The surface this binder covers on GrdX, a protein from Bacillota, has two parts: the face of a helix, oily in the middle and polar toward its ends, and a neighboring strand and loop with exposed backbone. The binder, a 94-residue miniprotein, lays two helices and its N-terminal tail across them. Every structure and outcome here is computed, with binding judged from a predicted interface rather than an experiment.

The target: MWTVITNNSYVYEKFKDDLNVVYLDDGSYMEVLYKVRDKVHEGFKLLTHPLAGSIKPNQTPYRSVVLQEQKQGLDFYSLQLVENSISSAEKFLKMKALPKWSDKTLGDFKTIDLSLVSGAVANKFINKIQIY

The starting binder, our initial running best: MEFLGLSAEEQEVAATGQLIGLKALLKRIEKRMGDPESKEVLLTIIYQLLRSKLIIAEVRGDEERVRFFEERIEDLEEDDDAFEEYIEYFNENQ

Predicted complex (target, then binder):
């Protein structure tokens, strides 16, 4: 029921057996957002903001978004939110390209993204052994 | 991270989990503050910690703390270097 769209291998590896993970291997930040928009058109509702409190969309190359399939048609609020998010992210990435981060720093950004997703999905695992 | 379609209790669980995980990460990464790339990582961590605290304050209806964290987030959005003031704040188990 809960779906995670991500380009972050740490998120994929942690949740691939427990959630519906749509993993965009080598996918860009924008490709994740475009896939999120596709899922919203398919009747998924956003559970997290597509920009998720990013101070700047042009710092981290990693993006993960959590959605829930509703099979009840288009959720208009989710559509508005993802469209605004795409517009904002496209604007920032046109103004300033992502830095070429070292592998160490890429790992740090992956870990941050994983921590945010883990908190966001914690309630799904209430009846499993310790998320805590 | 903003949470949509979650109850107030569920939002607090999520934000608290993020807070705990991000504080642990902050402690590991702040040891590398001299590295220019680490500045951007720390900035990201601090921003997300402030967002998690804001969500918890909002859920609890603590209007004074909501305003406090909103102002801190605004400061950070206007001046990237402001994040260093908040490292000690979060290290003190806030």
């Amino acid at each position: 029921m809960w779906t995670v769209i991500t380009n972050n291998s740490y998120v994929y590896e942690k949740f691939k057996d427990d959630l519906n993970v749509v993993y965009l291997d080598d996918g860009s930040y924008m490709e994740v957002l475009y896939k999120v928009r596709d899922k919203v058109h398919e009747g998924f509702k956003l559970l997290t903001h597509p920009l998720a409190g990013s101070i700047k969309p042009n710092q981290t190359p990693y993006r993960s978004v959590v959605l829930q399939e509703q099979k009840q048609g288009l959720d208009f609020y989710s559509l508005q939110l993802v469209e605004n998010s795409i517009s904002s992210a496209e604007k920032f990435l046109k103004m300033k390209a992502l830095p070429k981060w070292s592998d160490k720093t890429l790992g740090d950004f992956k870990t941050i993204d994983l921590s945010l997703v883990s908190g966001a999905v914690a309630n799904k695992f209430i009846n499993k052994i310790q998320i805590y | 991270m903003e949470f949509l379609g979650l109850s107030a209790e569920e939002q607090e669980v999520a934000a608290t989990g993020q807070l705990i995980g991000l504080k642990a990460l902050l402690k590991r990464i702040e040891k590398r503050m001299g590295d220019p790339e680490s500045k951007e990582v720390l900035l990201t961590i601090i921003y997300q910690l402030l967002r998690s605290k804001l969500i918890i304050a909002e859920v609890r209806g603590d209007e004074e703390r909501v305003r406090f964290f909103e102002e801190r987030i605004e400061d950070l959005e206007e001046d990237d270097d402001a994040f260093e003031e908040y490292i000690e704040y979060f290290n003190e188990n806030q």

We begin with M1→L + F3→I + Q18→Y + L22→Q. In the binder's tail, M1 rests on target T48, A52 and L116, and F3 on A120. In its first helix, Q18 lies against target L116 and G119, hydrogen-bonding to the L116 backbone, while L22 grazes the same helix. The variant underperforms in silico and is dropped. L1 keeps only L116, and Y18 reaches A120 but loses the hydrogen bond. A looser tail may contribute, though no replacement can be singled out.

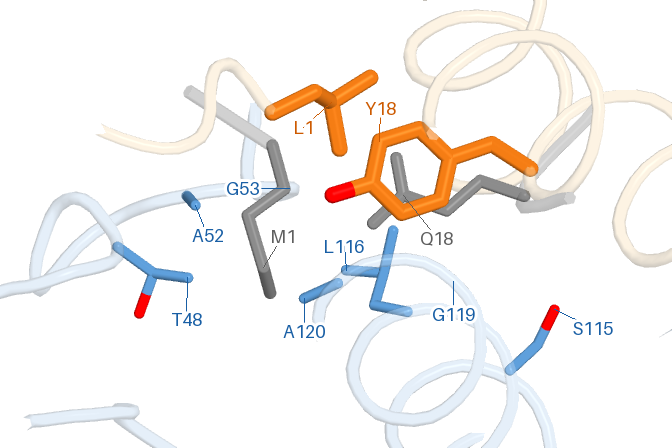
Q18→Y and M1→L near target T48, A52, L116 and A120, with old side chains gray, new ones orange and target residues blue. Each close-up shows one of several predicted models, with close polar atoms joined by dashes; the description keeps to bonds found in a majority of the models.

Next is L4→Y. This tail leucine touches target L46, L47, T48 and Y77, and pairs backbone to backbone with L47. The modelled interaction holds level, so leucine stays. Tyrosine keeps the pairing and trades target L46 for H49 and L81, suggesting room for either bulky side chain.

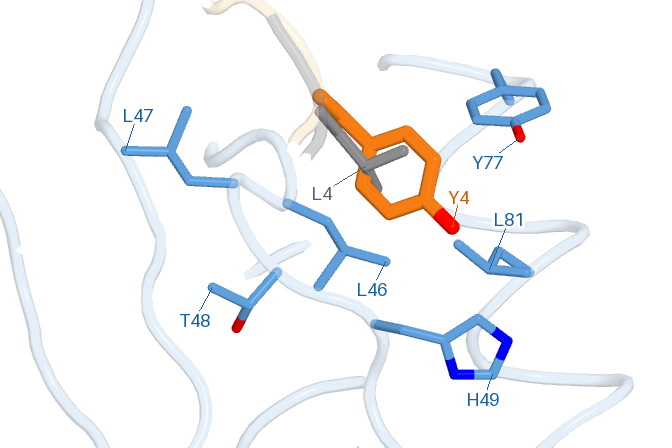
L4→Y among target L46, L47, H49, Y77 and L81.

Now take E10→Q + Q18→M + K39→F + D80→E. Binder E10 meets target N123, Q18 bonds to the target's L116 backbone, K39 has no lasting partner, and D80 forms a salt bridge with target K56. In silico it is a draw, and the running best stands. Q10 and E80 preserve the old contacts, and F39 finds none. M18 touches L116 without a hydrogen bond, hinting that the bond is dispensable.

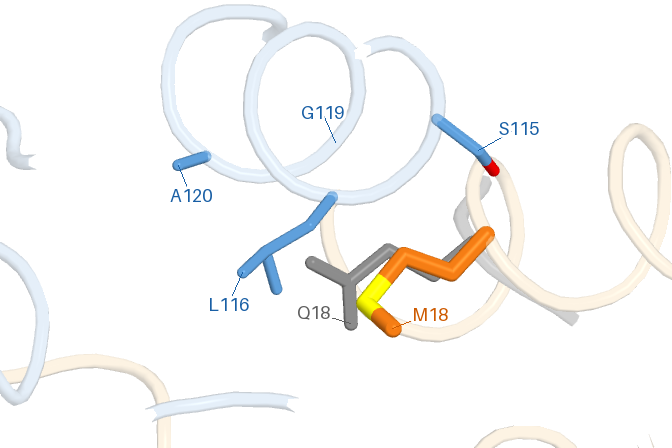
Q18→M beside target L116 and G119.

In V13→A + E40→D + T44→V + L76→I, binder V13 starts against target N123 and L76 brushes I55. E40 and T44, in the second helix, hydrogen-bond to target Q59 and touch W101 and I112 respectively. The modelled interaction hardly moves, and nothing is kept. The bonds to Q59 vanish and A13 recedes from N123, while V44 adds target F109. Nonpolar contact may offset the losses, or those bonds may be worth little.

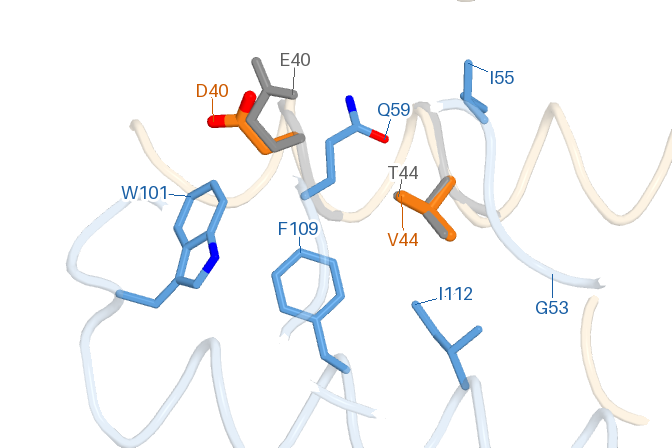
T44→V and E40→D near target Q59, W101, F109 and I112.

E40→Y alters just one of those positions, the glutamate touching target Q59 and W101. It performs on a par with the running best in silico and is set aside. Tyrosine stays against W101 without bonding to Q59, so that bond again looks optional.

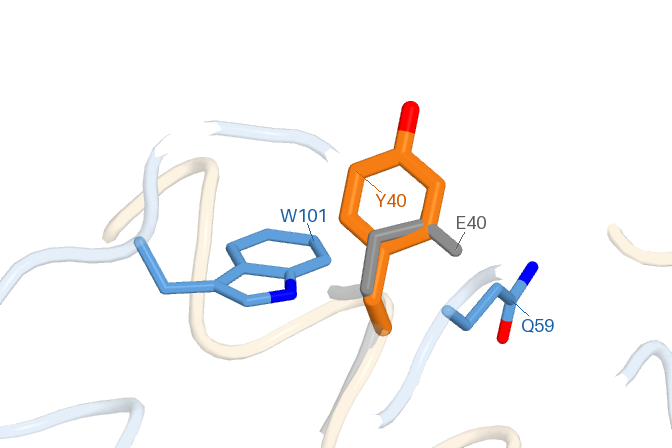
E40→Y with target Q59 and W101.

Consider L6→F + E10→L + E37→K + L43→K. Binder L6 touches target W2, E10 meets N123, and L43 skims I55 and Q59. E37, in the second helix, sits against target W101 and hydrogen-bonds to S102 and T105. The modelled interaction gets far weaker, and the variant is discarded. Its placement is too uncertain to read contacts from. Lysine cannot accept hydrogen bonds as glutamate does, which makes position 37 a suspect, but the other replacements could be responsible.

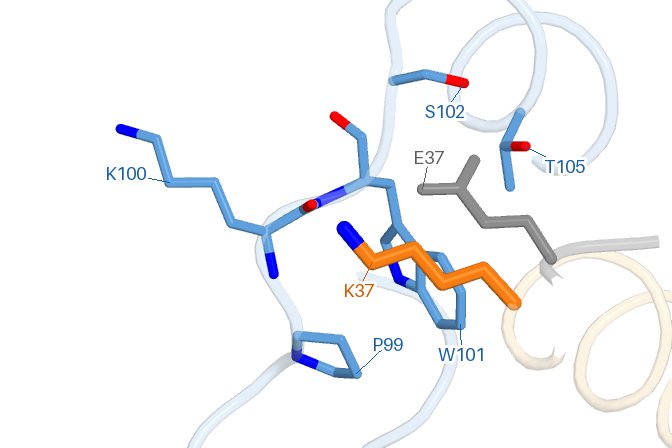
E37→K near target W101, S102 and T105, with the variant superimposed on the earlier design's pose.

A14→L enlarges a first-helix alanine that only lightly touches target G119, A120 and N123. This underperforms in silico by a wide margin, so alanine remains. Leucine presses against A120 and N123, while the binder's tail loses its backbone bond to target H49 and M1 leaves T48 and L116. The extra bulk probably shifts the binder where the helices approach closely.

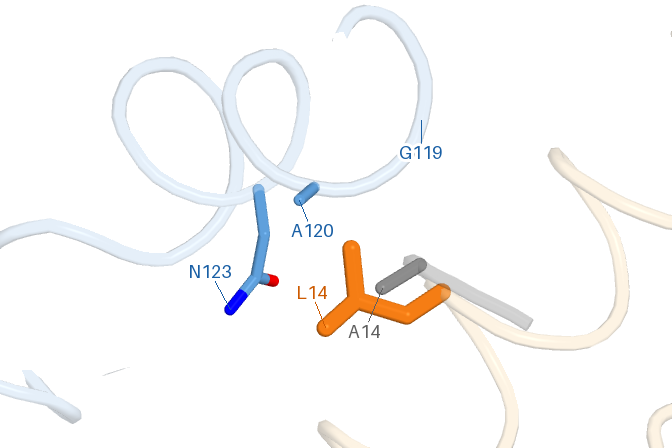
A14→L facing target G119, A120 and N123.

Then comes L6→A + L22→T + L25→F + L43→N. Binder L6 contacts target W2, L25 lies on T111 and I112, L22 grazes the helix around S115, and L43 skims I55 and Q59. The modelled interaction weakens, and we leave these behind. T22 gains hydrogen bonding to target S115 and F25 reaches D108, but A6 loses W2 and binder M1 slips off its partners. The tail's losses may outweigh the gains, though the causes are entangled.

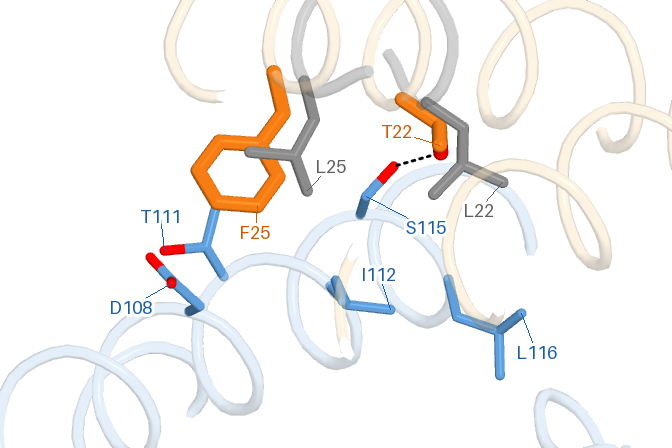
L25→F and L22→T along target D108, T111, I112 and S115.

A14→N puts a polar group in place of the alanine near target G119, A120 and N123. It underperforms in silico and is not adopted. Asparagine hydrogen-bonds to target A120 and N123, yet these bonds bring no net benefit. With both a greasy and a polar enlargement failing, the likeliest problem is lack of space.

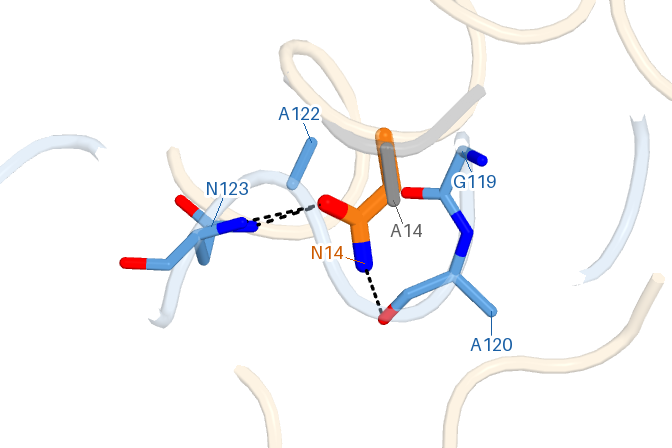
A14→N beside target G119, A120 and N123.

With Q18→I, we replace only the glutamine bonded to the target's L116 backbone. The modelled interaction is essentially unchanged, and glutamine is retained. Isoleucine still covers target L116 and G119. As with methionine, nonpolar contact seems an adequate substitute.

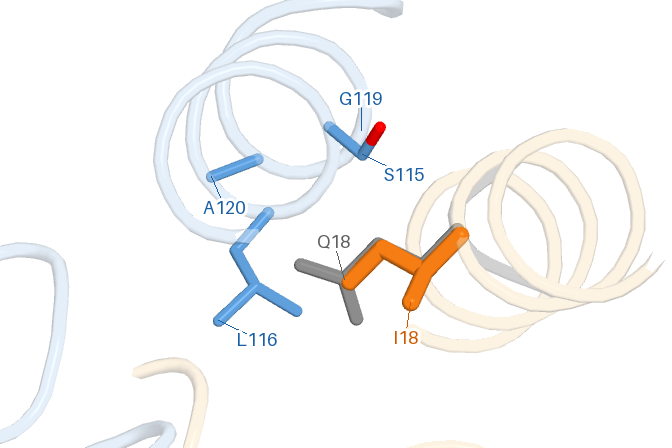
Q18→I against target L116 and G119.

Now L25→F + E37→Y + Y47→E + E77→L. Binder L25 rests on target T111 and I112, E37 bonds to S102 and T105, Y47 covers S54 and I55, and E77 also touches I55. The variant badly underperforms in silico and is rejected. F25 adds target D108, but Y37 has no stable partner, E47 bonds to S54 while abandoning I55, and L77 leaves I55 too. Binder D80 also loses its salt bridge. Both variants that remove E37 fare very poorly, which suggests it matters, although uncovering I55 is another plausible cause.

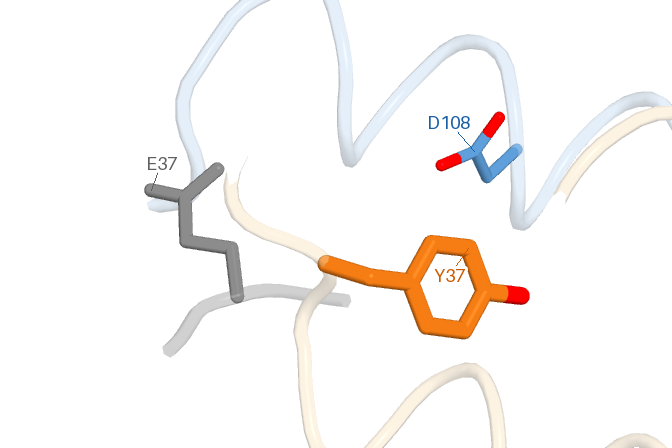
E37→Y with target D108, the old binder superimposed on the new pose.

L76→F changes a third-helix leucine at the fringe of target I55. The modelled interaction is neither stronger nor weaker to speak of, and leucine stays. The ring makes no persistent target contact, so its size probably goes unused.

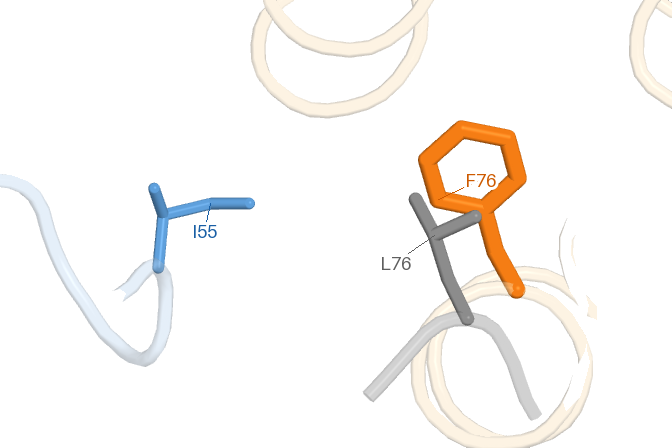
L76→F near target I55.

Q48→I concerns a second-helix glutamine that hydrogen-bonds to the backbone of target G53 and touches L116. The result in silico is a tie, leaving the running best in place. Isoleucine fits against both G53 and L116 but cannot make the bond, so closer contact may balance that loss.

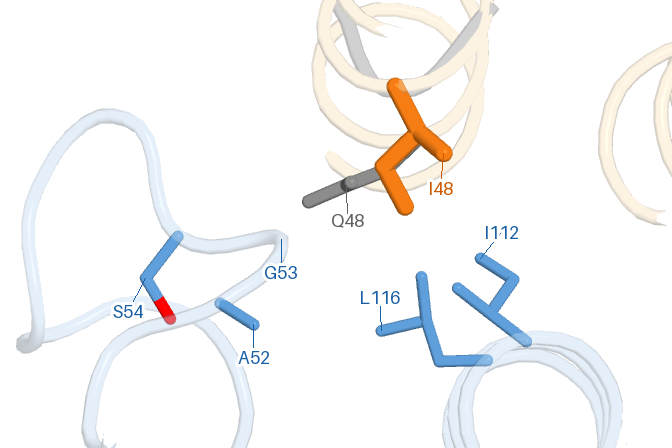
Q48→I between target G53 and L116.

G21→Q adds a side chain where the binder's first helix just brushes target S115. The modelled interaction stays much the same, and we keep glycine. Glutamine lies against S115 while binder M1 loses its contacts. Space appears to be available here, but filling it this way earns nothing overall.

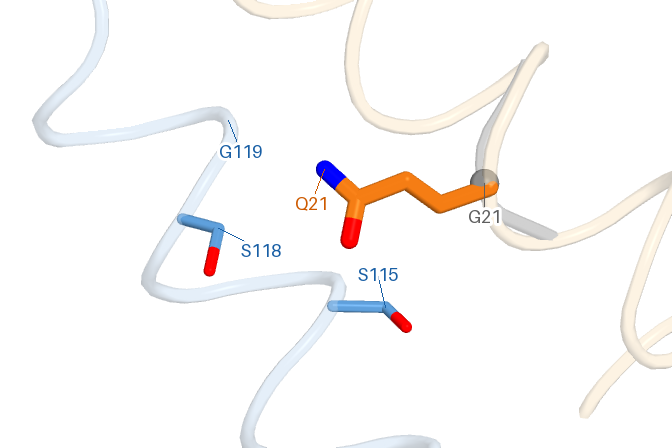
G21→Q beside target S115.

Q48→N shortens, by one carbon, the glutamine that reaches target G53 and L116. This variant outperforms the running best in silico and takes its place. Asparagine keeps the bond to the G53 backbone and the contact with L116, and also nestles against G53. It plausibly combines the close fit of isoleucine with the hydrogen bond of glutamine.

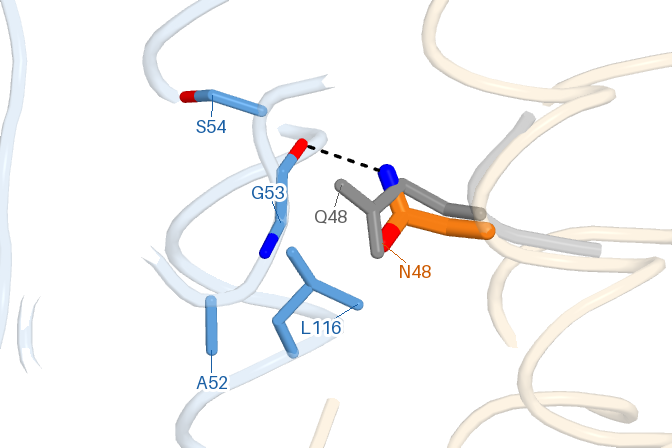
Q48→N with target G53 and L116.

On that background comes E2→M + G5→N + E10→Q + L43→V. In the binder's tail, E2 pairs backbones with target H49 and G5 has no regular partner. E10 meets target N123, and L43 grazes I55. The modelled interaction gets stronger, and all the replacements are carried forward. M2 keeps the pairing and leans on H49, while N5 touches target K45 and hydrogen-bonds to the L46 backbone. Binder F3 and L4 gain contacts too, whereas Q10 and V43 behave like their predecessors. A better-seated tail is a reasonable inference, but no single replacement can take the credit.

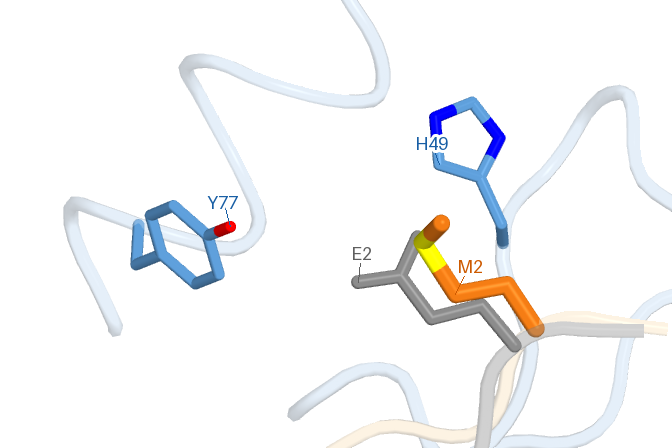
E2→M near target H49 and Y77.

The overall best carries E2→M + G5→N + E10→Q + L43→V + Q48→N. It outperforms the starting binder in silico, with a confidently predicted interface.

Its sequence: MMFLNLSAEQQEVAATGQLIGLKALLKRIEKRMGDPESKEVLVTIIYNLLRSKLIIAEVRGDEERVRFFEERIEDLEEDDDAFEEYIEYFNENQ

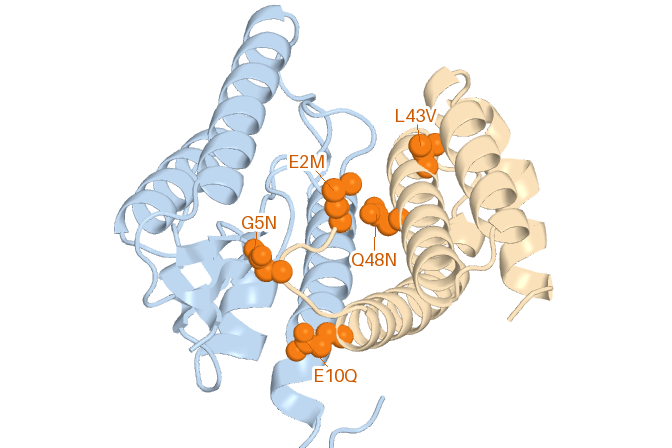
The final complex, with the target pale blue, the binder pale orange and side chains that differ from the start as orange spheres.

So what does this target want? The predictions favor a binder tail lying along target K45 to H49, with backbone bonds from positions 2 and 4, a bulky hydrophobic residue at 4, and perhaps methionine at 2 and asparagine at 5. They favor a short amide at binder position 48, bonded to target G53, and a small residue at 14. The best model covers target I112 with binder L25, T44 and I45, and target I55 with Y47 and E77, while binder R32 and D35 pair with target D108 and K104.

Binder E37, which bonds to target S102 and T105, looks worth preserving, though it is never changed alone. Positions 18, 21, 40 and 76 tolerate other side chains without predicted gain. Above all, the models argue against enlarging position 14, and against assuming that an added hydrogen bond means a better fit.